Side-chain recognition between a minibinder and a zinicin-like metallopeptidase

The target was a zinicin-like metallopeptidase from Bacillota.

Target sequence: MGRKTNHEAQQPAKEVAALTLSEFESQATALIDEIPEKFCSQLNGGFLLLPEVKKDGDFYVMGEYVEDGVMGCSIILYYGSFAKLLQGESRAEWLNELRDTIRHELRHHLESLAGVEDLVLEEMAELEAFMKEDK

Starting binder sequence: SSYEAGRYSTEENLRSFRRLLRILAYLVNGNGELTPEKREILSRMGFDSADDAYEAMAWLEEQIKELEQ

The predicted pose of the binder on its target:
């Protein structure tokens, strides 16, 4: 019985991604359609689905919200990053992560449009608590 | 961060959604009238009325319920 090369010292084969790029695009579209249209009305750069891997240091970027004065507001989803991080995960896990990523980035968009900062939020919460306890 | 391991923890997602819910609740909090300042913020978000904000709040509450259980 011949031995395998030491380059392949019993390392597991790379898992096939649970979603192809085409399925990722279709599922992302369906998930976006679940969101009321008004929540995306100011997302004038739309959703951009890219096949690439995006890295920031040691982390894979699954999605990001981008504001550009010329190109507008966009949400970018990186299929390659999903494929890297979700190796061996089920379709259900891919869909859950995709849903979470889309909605997280949409939240960034809406918060940015509102322009309300953390300090203002704390002041609003304190004011509400004060008004309820006012005697 | 939004990309740590590419997965938002349940706690991070809840904090995120609750924060946006608090913003919207603040904007529509009142006895039926929006101040000019709150109306301007809603308009920046693409919301034509308080009803749009209430719809957004209902949607966020649903997301939070799904994450809590």

However plausible they seem, the structures and binding effects described here were all computed, not measured.

The first mutant, Asn13→Thr with Asp52→Asn, was a poorer predicted binder than the starting design, which remained the template (the best design so far). Asn13, in the binder's first helix, had grazed target Asp100 and His104, while Asp52, in the third, had formed a salt bridge with target Lys38. A neutral amide cannot keep that charge pairing, a possible cause, although the mutant could not be placed reliably on the target.

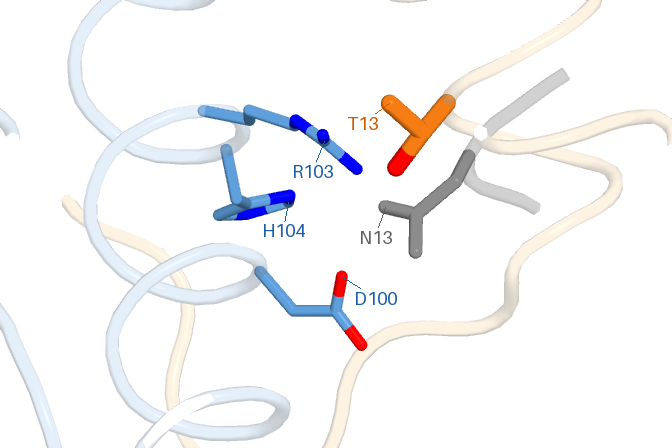
Asn13→Thr near target Asp100, Arg103 and His104, with the old side chain gray, the new one orange and target residues blue. Dashes in these pictures mark polar contacts in a single prediction; some don't hold up in repeat predictions, and the text doesn't count them.

With Asn29→Lys and Met45→Glu, predicted affinity was lower. Loop residue Asn29 had scarcely reached target Glu128, but Met45, in the second helix, had rested against target Leu110, Leu113 and Ala114. No dependable pose emerged, though a carboxylate would probably suit that nonpolar patch badly.

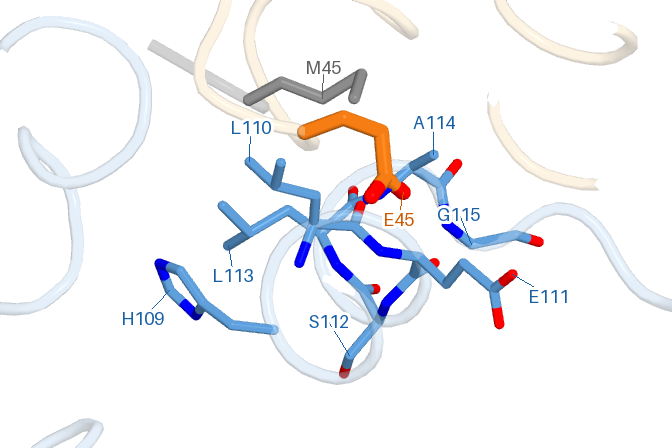
Met45→Glu, overlaid on the template's pose, near target Leu110, Leu113 and Ala114.

The Tyr8→Trp, Asn13→Ile mutant underperformed in silico. Tyr8, in a loop, had lain against target His104, which Asn13 also brushed. A bulkier ring or a β-branched side chain may have fitted poorly there, but the binding geometry was too uncertain to tell.

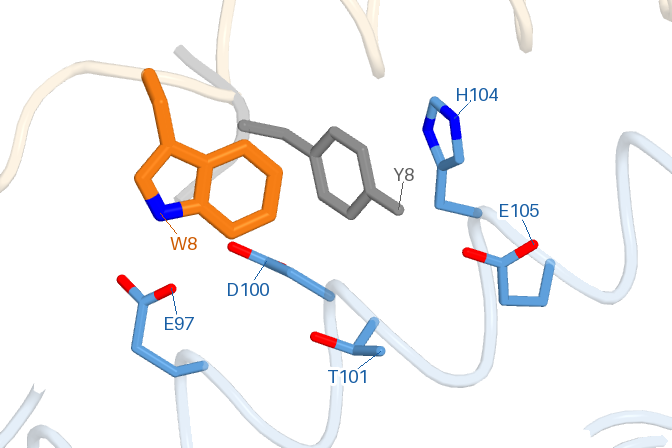
Tyr8→Trp, overlaid on the template's pose, near target Asp100 and His104.

Combining Arg19→Tyr with Asp48→Ala gave a poorer predicted binder. Arg19, in the first helix, had paired with target Glu111 and Asp118, and loop residue Asp48 with target Lys38. The new contacts were unresolved, but both mutations removed charges that complemented the target.

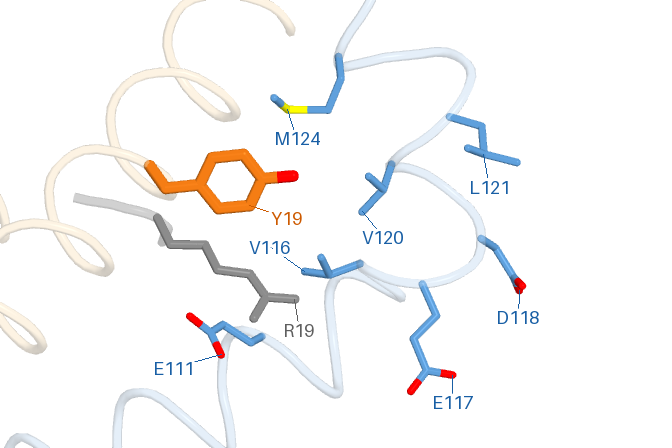
Arg19→Tyr near target Glu111 and Asp118.

Arg19→Met together with Glu55→Arg lowered predicted affinity and left the pose in doubt. Methionine retained much of arginine's length without its charge for target Glu111. Glu55, in the third helix, had only skimmed target Pro36 and Phe39, so the lost ion pairing is the more obvious suspect, though an unproven one.

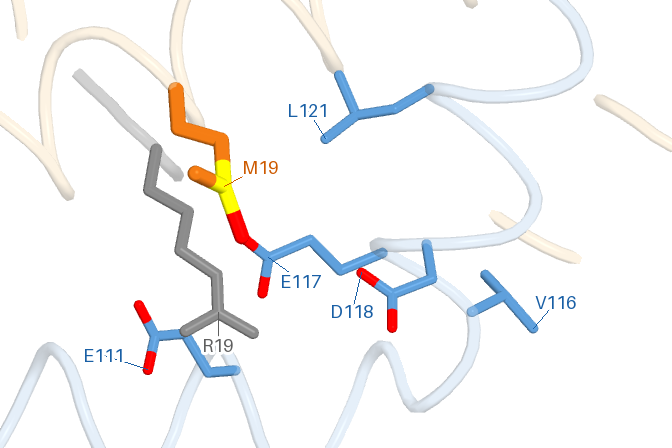
Arg19→Met near target Glu111 and Asp118.

The mutant bearing Tyr8→Leu and Gly46→Asn fell short of the template in silico. Leucine removed the aromatic ring beside target His104. Gly46 lay in a loop at the fringe of target Lys38, Ser41 and Gln42, where a side chain might crowd the interface or strain the turn. No trustworthy complex was available to check either idea.

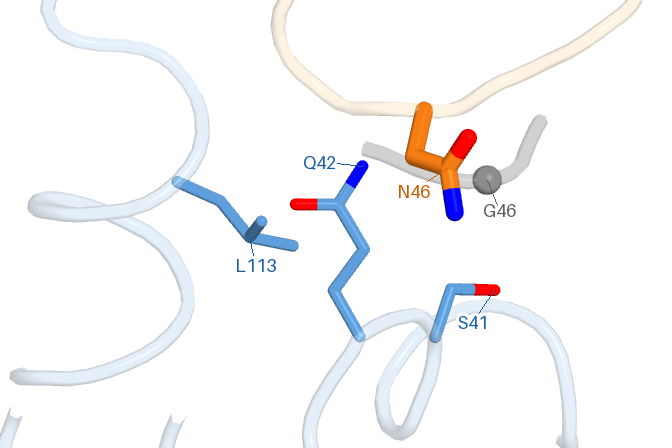
Gly46→Asn near target Ser41, Gln42 and Leu113.

Predicted affinity also dropped with Leu20→Gln and Gly46→Ala. Leu20, in the first helix, had nestled against target Arg107 and Leu110, and a polar amide is probably a worse partner for their hydrocarbon surfaces. The pose was indeterminate, and the added methyl at position 46 may have contributed.

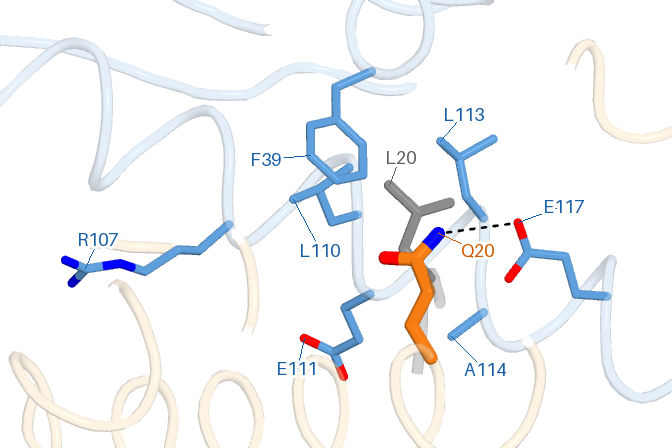
Leu20→Gln near target Arg107, Leu110 and Glu111.

Tyr8→Ala with Arg44→Lys made a poorer predicted binder, with no convincing placement. Alanine offered little to cover target His104. Arg44, in the second helix, had hydrogen-bonded to the backbone of target Leu113 and Ala114, and lysine, despite its matching charge, might not bridge those groups as a guanidinium can.

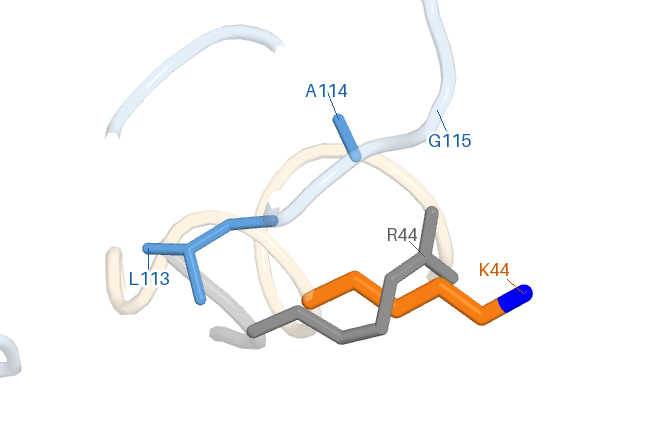
Arg44→Lys near target Leu113, Ala114 and Gly115.

The pairing of Phe47→Ser and Gln63→Ala underperformed in silico. Loop residue Phe47 had leaned on target Lys38 and Phe39, while Gln63, in the third helix, had touched and hydrogen-bonded to target Arg103. Both replacements were shorter and presumably gave up these contacts, although the modelled arrangement was unreliable.

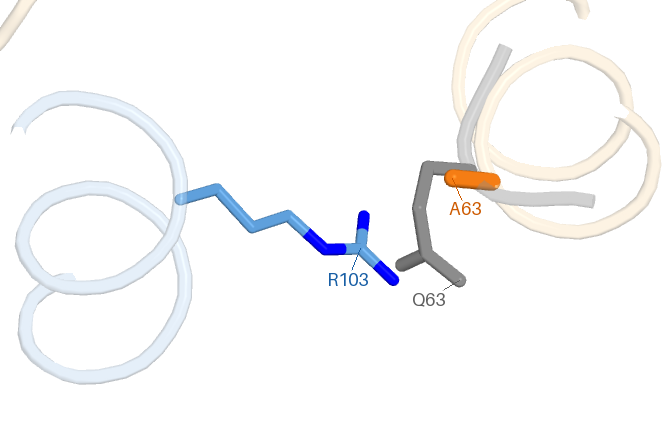
Gln63→Ala near target Arg103.

For Gly46→Glu with Trp59→Tyr, predicted affinity was lower. Trp59, in the third helix, had spread across target Ile35, Pro36, Phe39 and Arg103, a surface that the smaller tyrosine might cover incompletely. With the loop glycine also replaced and the pose unsettled, neither mutation could be singled out.

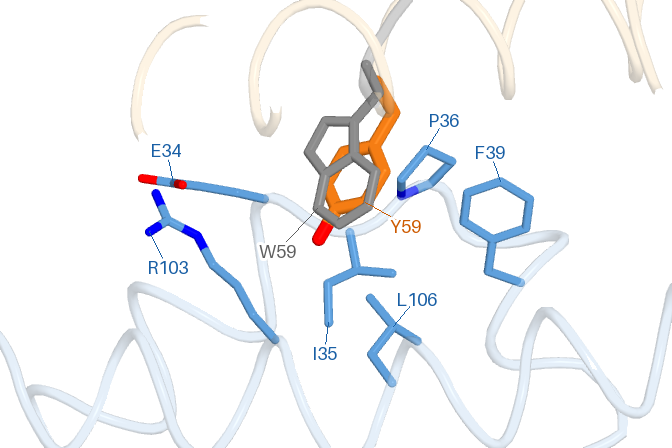
Trp59→Tyr near target Ile35, Pro36, Phe39 and Arg103.

Met45→Pro and Ala56→Glu produced a far poorer predicted binder, again without a credible pose. Proline could distort the second helix while surrendering methionine's contacts with target Leu110, Leu113 and Ala114. In the third helix, glutamate put a charge where Ala56 had met the ring of target Phe39. Both changes plausibly spoiled nonpolar packing.

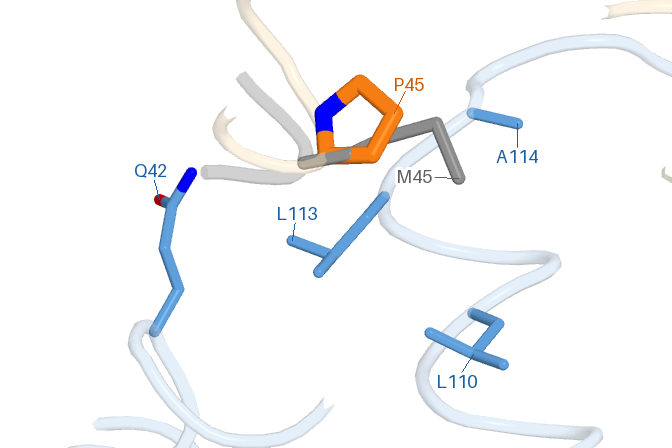
Met45→Pro near target Leu110, Leu113 and Ala114.

The Ser16→Pro, Arg44→Leu mutant underperformed in silico. Ser16, in the first helix, had hydrogen-bonded to target Arg107, and Arg44 to the target backbone. Neither new side chain can form such bonds, and proline may also have bent the helix, though no firm structure supported these inferences.

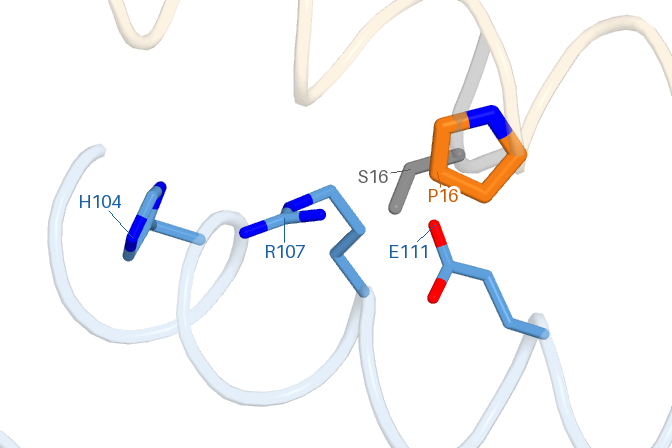
Ser16→Pro near target His104, Arg107 and Glu111.

Arg19→Tyr, this time with Leu20→Thr, lowered predicted affinity. The mutant lacked both the positive charge facing target Glu111 and the leucine against target Arg107 and Leu110. Its placement was uncertain, but the result agreed with earlier mutants at these positions. The starting design was still the template.

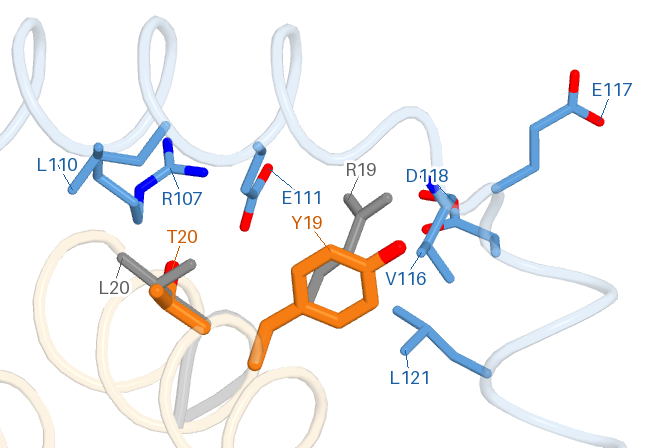
Arg19→Tyr and Leu20→Thr, overlaid on the template's pose, near target Arg107, Leu110 and Glu111.

With Asn13→Leu and Ser16→Glu, predicted affinity was much higher, and both mutations entered the template. Leu13 settled against target Asp100 and His104, which asparagine had only grazed. Glu16 replaced serine's hydrogen bond to target Arg107 with a salt bridge and also hydrogen-bonded to His104. That charge pairing may explain the gain, and leucine may suit the helix better than the β-branched threonine and isoleucine, but neither mutation was tested alone. Elsewhere, binder Arg7 gained a salt bridge to target Glu93 and binder Trp59 reached target Leu106. Binder Ile23 shifted from target Leu121 to Glu111, while binder Arg19 lost target Asp118 and binder Phe47 lost target Lys38.

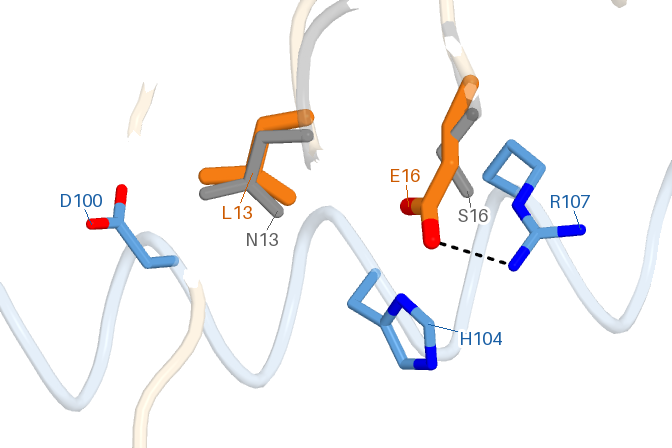
Ser16→Glu and Asn13→Leu near target Asp100, His104 and Arg107.

Asn29→His with Leu67→Val underperformed the new template by a wide margin in silico and was discarded. His29 made fuller contact with target Phe130 than asparagine had, but the shorter Val67, in the third helix, almost lost hold of target Arg103. Binder Leu13 also parted from target His104, and binder Phe17 from target Arg107. Looser packing along this target helix may have outweighed the new contact, although these changes hardly account for so large a drop.

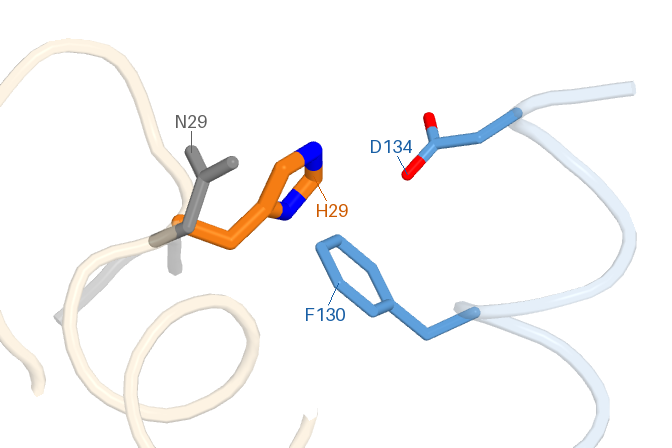
Asn29→His near target Phe130 and Asp134.

The mutant carrying Phe17→Ile and Ala56→Met was a far better predicted binder, and both mutations were kept. Ile17, in the first helix, stayed against target Arg107 but gave up phenylalanine's contact with Arg103. Met56 kept target Phe39 and extended to Leu110, suggesting that this site welcomes a long nonpolar side chain, in contrast to the charged glutamate tried earlier. Binder Glu55 now lay against Phe39, and binder Gln63 packed against Arg103 while moving its hydrogen bond to Arg107. Binder Ala5 lost target Phe59, and binder Leu13 lost target His104. The gain could not be divided between the two mutations.

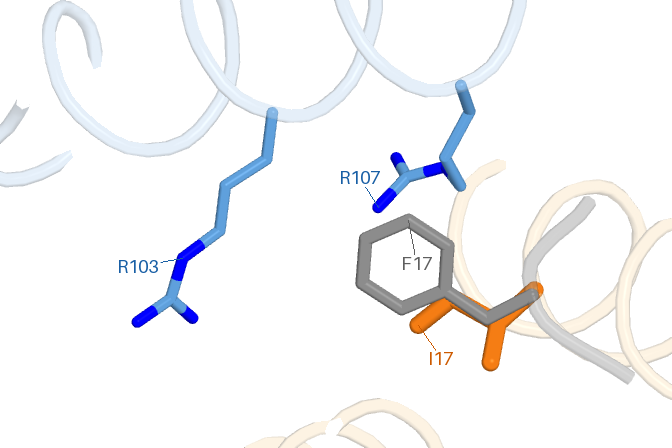
Phe17→Ile near target Arg103 and Arg107.

This last mutant was the best design overall, carrying Asn13→Leu, Ser16→Glu, Phe17→Ile and Ala56→Met. It far outperformed the starting design in silico, and its interface was modelled with confidence.

Final binder sequence: SSYEAGRYSTEELLREIRRLLRILAYLVNGNGELTPEKREILSRMGFDSADDAYEMMAWLEEQIKELEQ

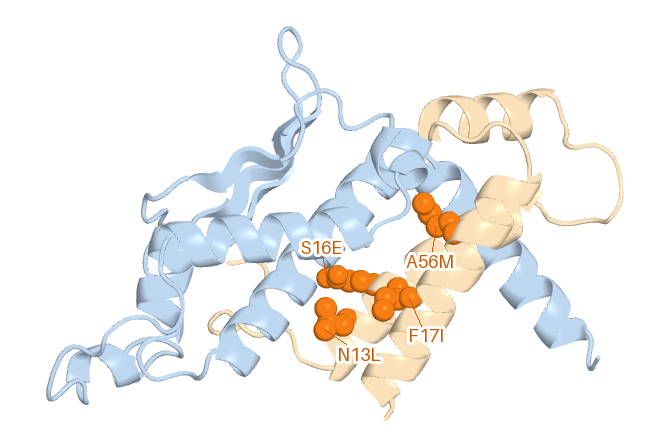
The final complex, with the target pale blue, the binder pale orange and side chains that differ from the start as orange spheres.

Taken together, the predictions favored a nonpolar core supplied by all three binder helices. Leu20, Met45 and Met56 converged on target Leu110, and Met45 also covered target Leu113 and Ala114. Binder Phe47, Met56 and Trp59 surrounded target Phe39, with the tryptophan also spanning Ile35, Pro36 and Leu106. Aliphatic residues at binder positions 13 and 17 lay against target Asp100 and Arg107, respectively.

Around that core, the models favored complementary polar groups: acids at binder positions 48 and 52 for target Lys38, glutamate at 16 for Arg107 and His104, and arginines at 7 and 19 for Glu93 and Glu111. They also retained binder Tyr8 against target His104, Arg44 on the backbone of Leu113 and Ala114, and Gln63 and Glu66 beside Arg103. Since mutations always came in pairs, these preferences remain inferences. The predictions argued against charged or polar replacements in the core, prolines in the helices, neutralized salt bridges, smaller side chains at positions 47, 59 and 67, and any of the tested substitutes for Gly46.